The target is a DUF2267 domain-containing protein from Chloroflexota, and the sequence may represent just one domain. The antibody Fv binds, in the model, a mostly helical surface and its adjoining loops.

Target: MSRVIHVDNPGKRRNQARRSIAEILRFLGRKSQIDEEARDMAAMLVFLLHEIKGTIDESAAAWEKRGYWMKVERFVRDWEWIPELAANIDDVIRHQAWDLLPELLADLSPHFDDIQIKTMTRKPSDWRGAYHKLMTEPPAAVPH

Starting Fv: VH: EVQLQQSGAELVRPGALVKLSCKASGFTLKGYFMHWVKQRPEQGLELIGWIYSKYNKEIYDPKFQDKASITADTSSNTAYLQLSSLTSEDTAVYYCARFSGGYADYWGQGTTLTVSS VL: DIKMTQSPSSMSASLGESVTITCKASRDIDFDVSWYQQKPWKSPKTLIYYTSKLADGVPSRFSGSGSGQDYSLTISSLESDDTATYYCLQYYNTYYTFGSGTKLELK

This is the structural model for those sequences.
Amino acid sequence: MSRVIHVDNPGKRRNQARRSIAEILRFLGRKSQIDEEARDMAAMLVFLLHEIKGTIDESAAAWEKRGYWMKVERFVRDWEWIPELAANIDDVIRHQAWDLLPELLADLSPHFDDIQIKTMTRKPSDWRGAYHKLMTEPPAAVPH
Amino acid sequence: EVQLQQSGAELVRPGALVKLSCKASGFTLKGYFMHWVKQRPEQGLELIGWIYSKYNKEIYDPKFQDKASITADTSSNTAYLQLSSLTSEDTAVYYCARFSGGYADYWGQGTTLTVSS
Amino acid sequence: DIKMTQSPSSMSASLGESVTITCKASRDIDFDVSWYQQKPWKSPKTLIYYTSKLADGVPSRFSGSGSGQDYSLTISSLESDDTATYYCLQYYNTYYTFGSGTKLELK
């Protein structure tokens, strides 16, 4: 059945956001101090985690509509760590608790161990300004 | 309603140790950054440090690193500031504050500490 | 250590007037400034955070602006209740630094 309008696949958008997080984790792991770029990168993690959550909700809603209740339950459970960790990173940034960032990144990193990066494809323009955006135009709160 | 209730005024001798308390009500302390701020008579405000009980993490301004110890008891919903080796320079009002939503949104009433021989 | 130079140290103004208090940071602090009000014998109260965002319950006659190293708090339509000391705070890094304060008195 063909579509009249092309709509981005939530699974594809999720994979792109996951790749972006994995690359940012590599860049942050190389930094010796928290500079303005690291602040932008940390803020971008919050936006990317919210983006992933949105794609999870889209996929779950589509499967619920088709009656795949067990698939929905397992799928949502696999991603339930996102809201709390996104909120913790957001809180740390807003409080300027940069000494806590390594602990949060250590909690985040295992969720991305499946991604292998052979060449870096993300660049400074992908996170430039994210700190300012987080402080002025934060992502919408996700319902519990 | 959210409240931060601090312990009563203290009069102590030089060289002593004192522990000030800040009891939270209307919220669970564990999920918030709790700050301690010093204000000497007719002086401005100085950050002492903060605690974030969710990660068992506390941070001190370098000026207070050998002076202050910040702890929390999540079971009693209370944050503490311990000051050691007290001198007349420690005579001040001490405030606790909750940080939420990008700013310090609730403040305790302050505790007056007087260090006198 | 980031220093905040606040001015003036004191000022007088009449009801209904507008006043501006300034803070200059010793380096670029990227909008990480908040403003506090403290009335005599009272705890501080946050007015403004992230340069220009109003804290909950703060009247819109309080406003903040600035960038880089230079920030200001403006109080329009002064009321008698505005008699207080005002502090800026930089929170660009973990080690917050307050300005020295501005004592505002209404005539």

Heavy-chain (HC) and light-chain (LC) residues are numbered sequentially along each chain; unprefixed residues belong to the target. All structures and binding changes here are computed, not measured. Each mutant is compared with the template, the best design so far, initially the starting Fv.

According to the prediction, the LC Y96R mutant binds far worse than the template. The CDR-L3 tyrosine hydrogen-bonds to the H95 backbone. With arginine there is no reliable pose, so contacts cannot explain the drop.

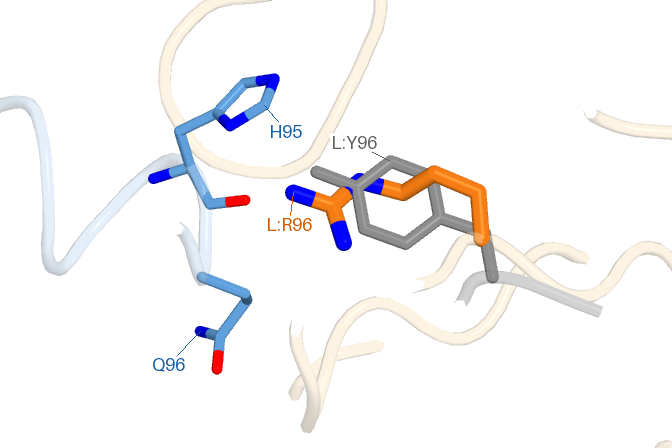
LC Y96R near H95 and Q96, overlaid on the template's pose, with the old side chain gray, the new orange and target residues blue. Dashes in these pictures mark polar contacts in a single prediction; some don't hold up in repeat predictions, and the text doesn't count them.

If HC F33T+W50Q is made, binding is likely to be far poorer. HC F33 in CDR-H1 lies against D91, V92, H95, A97 and L100, and HC W50 in CDR-H2 shares H95, A97 and L100. The mutant cannot be placed with confidence; smaller polar groups presumably cover this largely hydrophobic patch poorly.

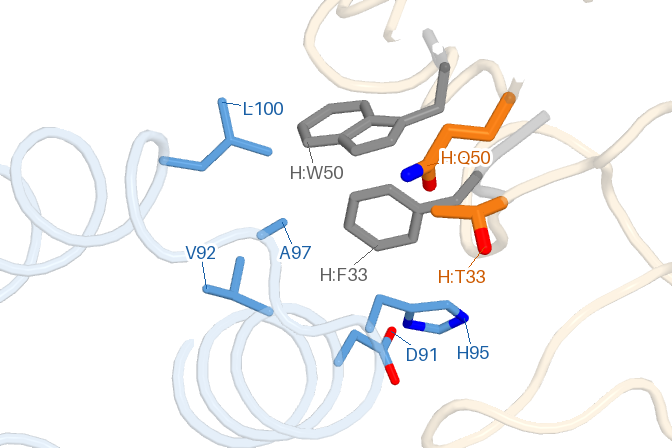
HC F33T+W50Q with D91, V92, H95, A97 and L100.

As for HC F99N + LC Y96R, the Fv ends up binding far better in the model. HC N99 in CDR-H3 keeps phenylalanine's contact with H95. LC R96 retains the backbone hydrogen bond, adds one to the H95 side chain and rests against it. The HC G101 backbone gains a bond to D91, while LC Y91 loosens from Q96. Since arginine alone scores poorly, the smaller asparagine may give it room, although HC F99N is untested alone. This becomes the template.

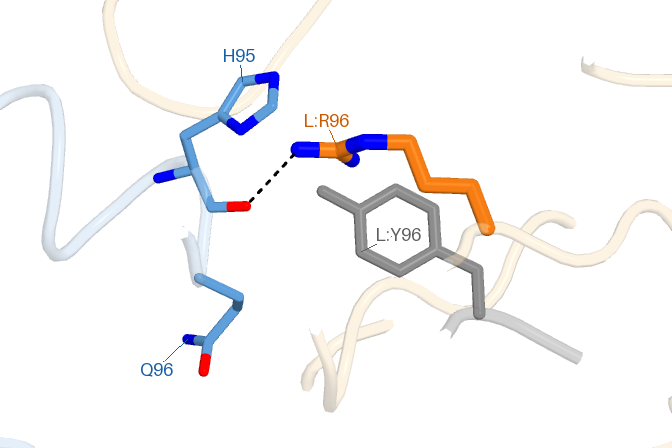
LC Y96R with H95 and Q96.

The HC Y55R + LC K53N mutant's engagement with the target likely fades. In CDR-H2, HC Y55 lies along L100, E103, L104 and D107, hydrogen-bonding to D107. Arginine forms salt bridges with both acids and bonds to N88, but HC H35 and HC W50 lose H95. LC N53 keeps lysine's T136 contacts and adds a bond to the M135 backbone. The losses at H95 may outweigh these gains, and the template stays.

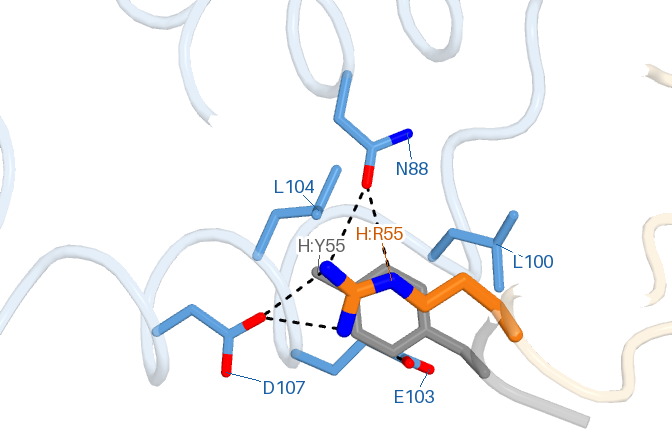
HC Y55R with N88, L100, E103, L104 and D107.

The prediction has HC Y52F + LC Y92M binding far worse than the template. Phenylalanine keeps the CDR-H2 contact with L100 but lacks the hydroxyl that bonds to N88, and HC Y55 loses packing against D107. Either residue at LC 92 only grazes Q96. The hydroxyl is a plausible cause, but it is not isolated.

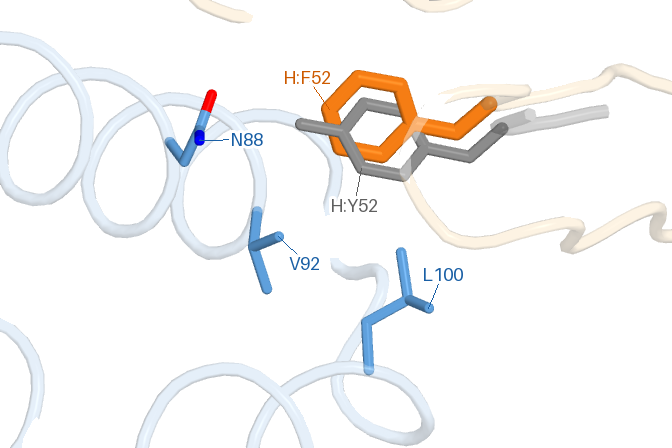
HC Y52F with N88, V92 and L100.

With LC Y91W, binding is expected to be far poorer. The CDR-L3 tyrosine only brushes R94 and Q96. Tryptophan reaches H95, but HC H35 loses its hydrogen bond and packing there, and HC F33 loses V92. The larger ring appears to crowd an occupied site.

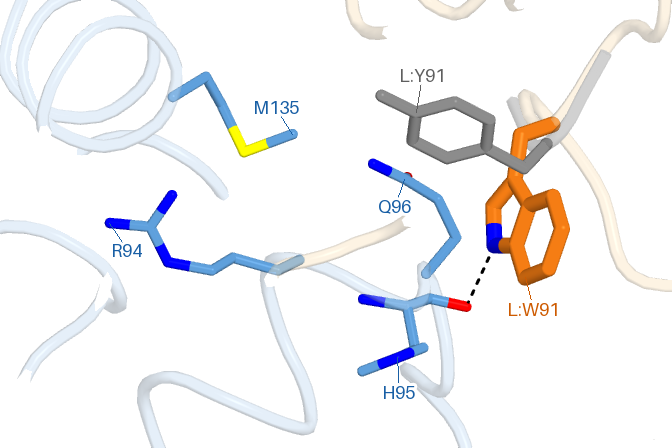
LC Y91W with R94, H95, Q96 and M135.

For HC K57N + LC Y50W, the Fv ends up with far worse computed binding. HC K57 touches L100, while LC Y50 in CDR-L2 bonds to H132 and lies against M135 and T136. No trustworthy pose emerges, leaving the responsible substitution unknown.

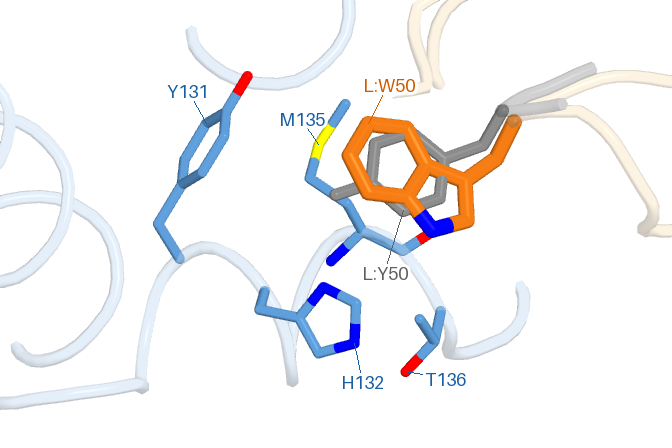
LC Y50W with Y131, H132, M135 and T136.

The LC D32L mutant's predicted engagement intensifies. This CDR-L1 aspartate forms a salt bridge with R39 in the starting Fv, but in the template it merely skims Q96, Y131 and M135. Leucine settles against Q96, probably replacing an underused charge with useful packing. It is carried into the template.

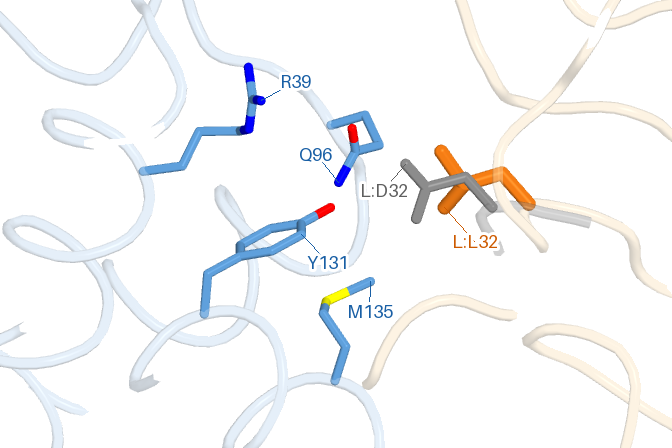
LC D32L with R39, Q96, Y131 and M135.

According to the prediction, LC K53Y binds no differently from the template. Tyrosine keeps the CDR-L2 contact with T136 but loses lysine's bond to its backbone, while LC Y49 gains P139. The changes may cancel, and lysine stays.

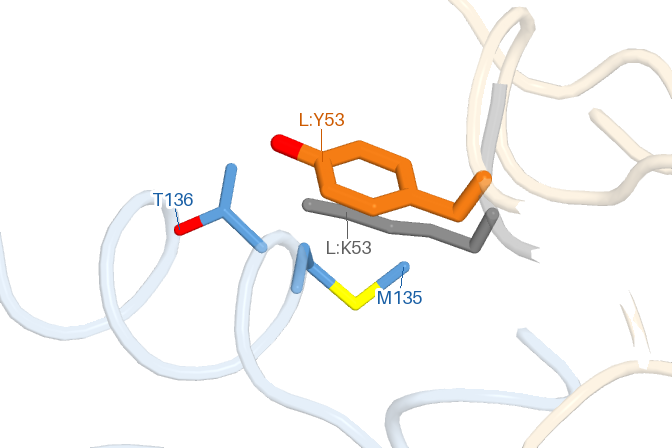
LC K53Y with M135 and T136.

If HC G31T+G102Q is made, binding is likely to be poorer. Like glycine, HC T31 makes only glancing contacts. HC Q102 in CDR-H3 bonds to R94 and lies against R94 and M135, but HC G101 loses its backbone bond to D91. The loop may need glycine's flexibility, though the substitutions are not separated.

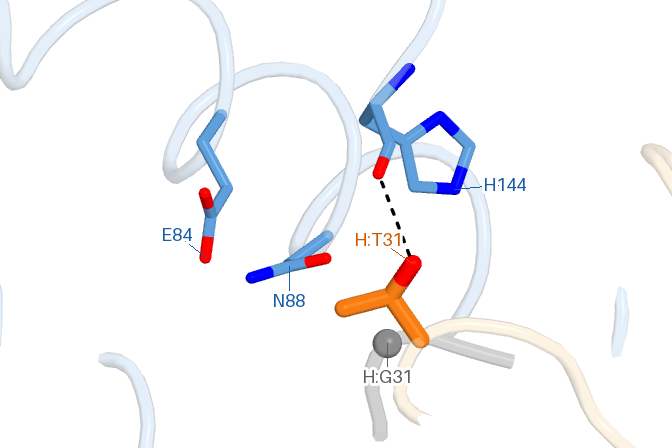
HC G31T with E84, N88 and H144.

As for HC F33T alone, the Fv ends up binding far worse in the model, without a dependable pose. This substitution is thus damaging even with HC W50 intact, probably because threonine cannot span the surface from D91 to L100 as the ring does.

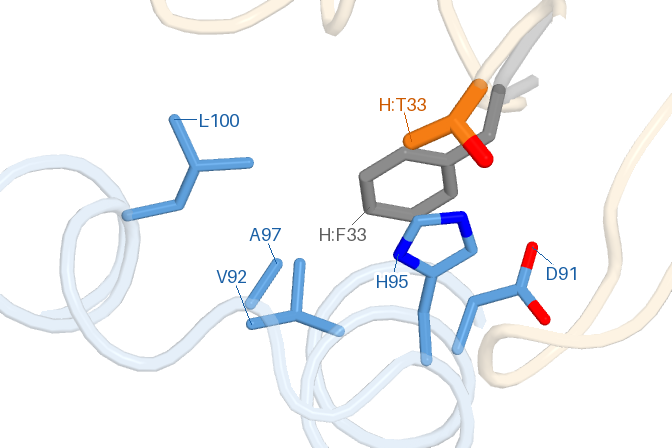
HC F33T, overlaid on the template's pose, with D91, V92, H95, A97 and L100.

The HC K57H mutant's engagement likely remains steady. Histidine meets L100 as lysine does, suggesting that this CDR-H2 contact does not depend on lysine's charge. The template is unchanged.

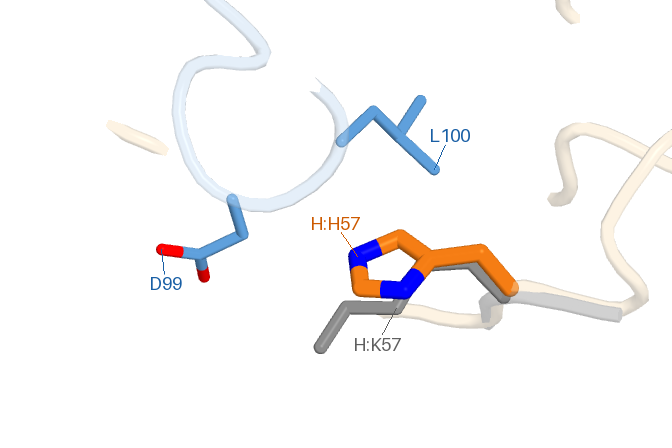
HC K57H with D99 and L100.

The prediction has HC Y55R + LC D30T binding worse than the template. Arginine again pairs with E103 and D107, but HC F33 loses V92 and L100, and HC G101 loses D91. Neither residue at LC 30 makes lasting target contact, which points suspicion at the arginine.

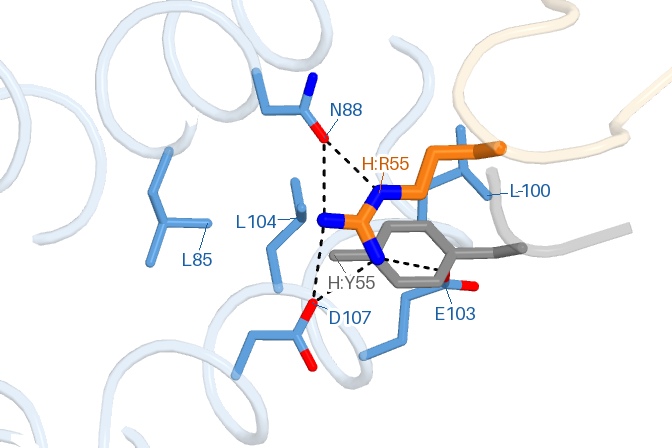
HC Y55R with L85, N88, L100, E103, L104 and D107.

With HC Y52S, binding is expected to be far poorer. Serine no longer reaches L100, and the pose shifts: HC Y55 engages N88 and D91, HC F33 loses V92 and L100, and HC H35 loses its bond to H95. The tyrosine ring seems to help seat the heavy chain.

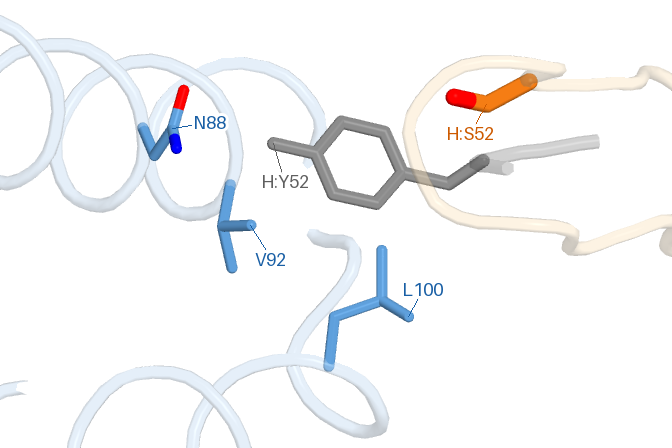
HC Y52S with N88, V92 and L100.

For HC Y52I+Y55R, the Fv ends up with worse computed binding. Isoleucine scarcely reaches L100. Arginine makes its salt bridges, but HC F33 loses V92 and HC H35 loses H95. Every mutant with HC R55 gives up central contacts, although each also carries another substitution.

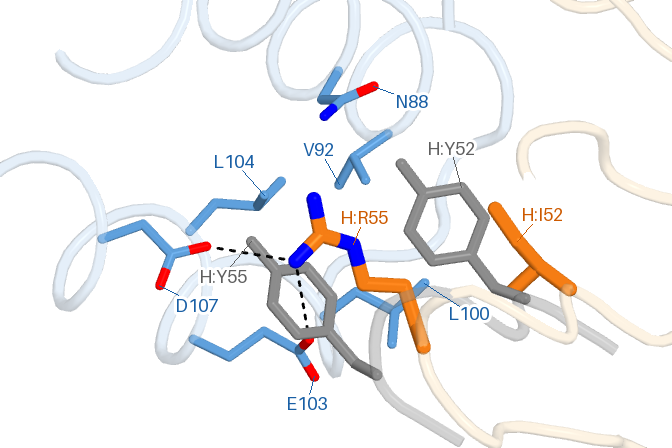
HC Y52I+Y55R with N88, V92, L100, E103, L104 and D107.

The HC G101E mutant's predicted engagement fades. Glutamate touches P139, but the CDR-H3 backbone bond to D91 disappears, as does LC K53 packing against T136. An acidic side chain may be unwelcome near D91, or may distort the loop.

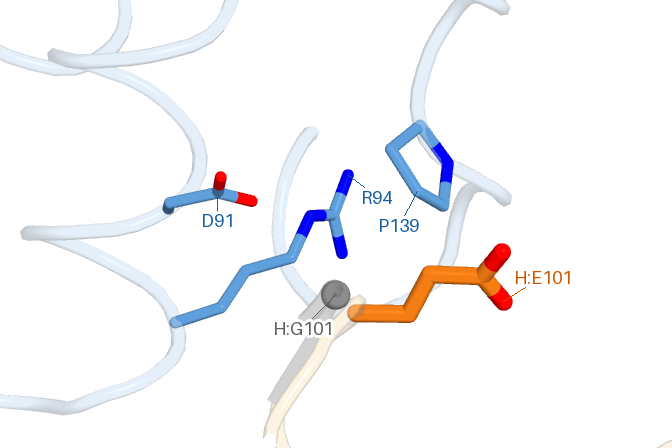
HC G101E with D91, R94 and P139.

According to the prediction, LC L32G binds far worse than the template. Glycine loses the Q96 contact, and LC R96 loses its bond to the H95 backbone, although HC Y52 gains V92. Leucine may therefore also steady the neighboring interface.

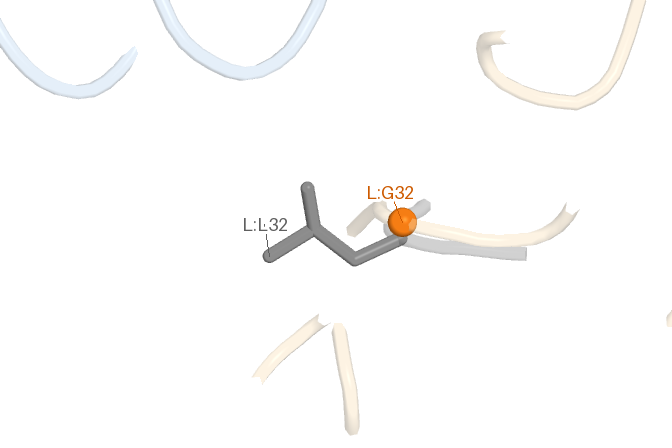
LC L32G, with the template overlaid on the new pose and no target residue close enough to draw.

The best design is HC F99N + LC D32L+Y96R. It has a confidently modelled interface and is predicted to bind far better than the starting Fv.

Final Fv: VH: EVQLQQSGAELVRPGALVKLSCKASGFTLKGYFMHWVKQRPEQGLELIGWIYSKYNKEIYDPKFQDKASITADTSSNTAYLQLSSLTSEDTAVYYCARNSGGYADYWGQGTTLTVSS VL: DIKMTQSPSSMSASLGESVTITCKASRDIDFLVSWYQQKPWKSPKTLIYYTSKLADGVPSRFSGSGSGQDYSLTISSLESDDTATYYCLQYYNTYRTFGSGTKLELK

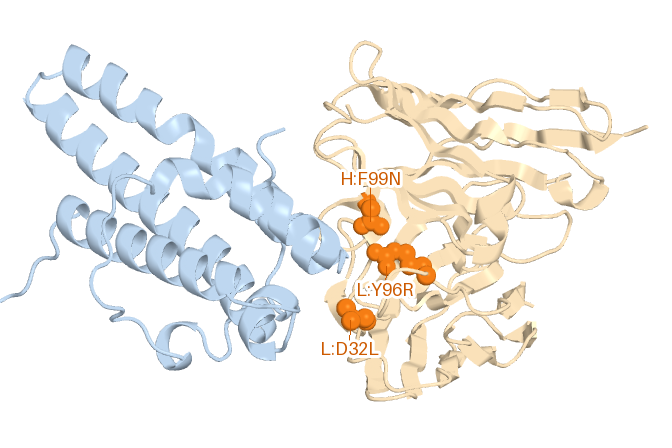
The final complex, with the target pale blue, the Fv pale orange and side chains that differ from the start as orange spheres.

The predictions favor a binder that surrounds H95, with hydrogen bonds from HC H35 and LC R96, the arginine accompanied by the compact HC N99. They favor aromatic cover for the V92, A97 and L100 patch, supplied by HC F33, HC W50 and HC Y52, and tyrosine at HC 55 along L100 to D107. Glycine suits HC 101, whose backbone bonds to D91, and leucine suits LC 32 against Q96. Peripheral positions have some latitude: HC 57 accepts histidine and LC 53 tyrosine.

The predictions disfavor small side chains at HC 33, HC 52 and LC 32, tryptophan at LC 91, glutamate at HC 101, and LC R96 while HC F99 remains. New salt bridges or hydrogen bonds at the rim are not favored when they come at the cost of contacts with D91, V92 and H95.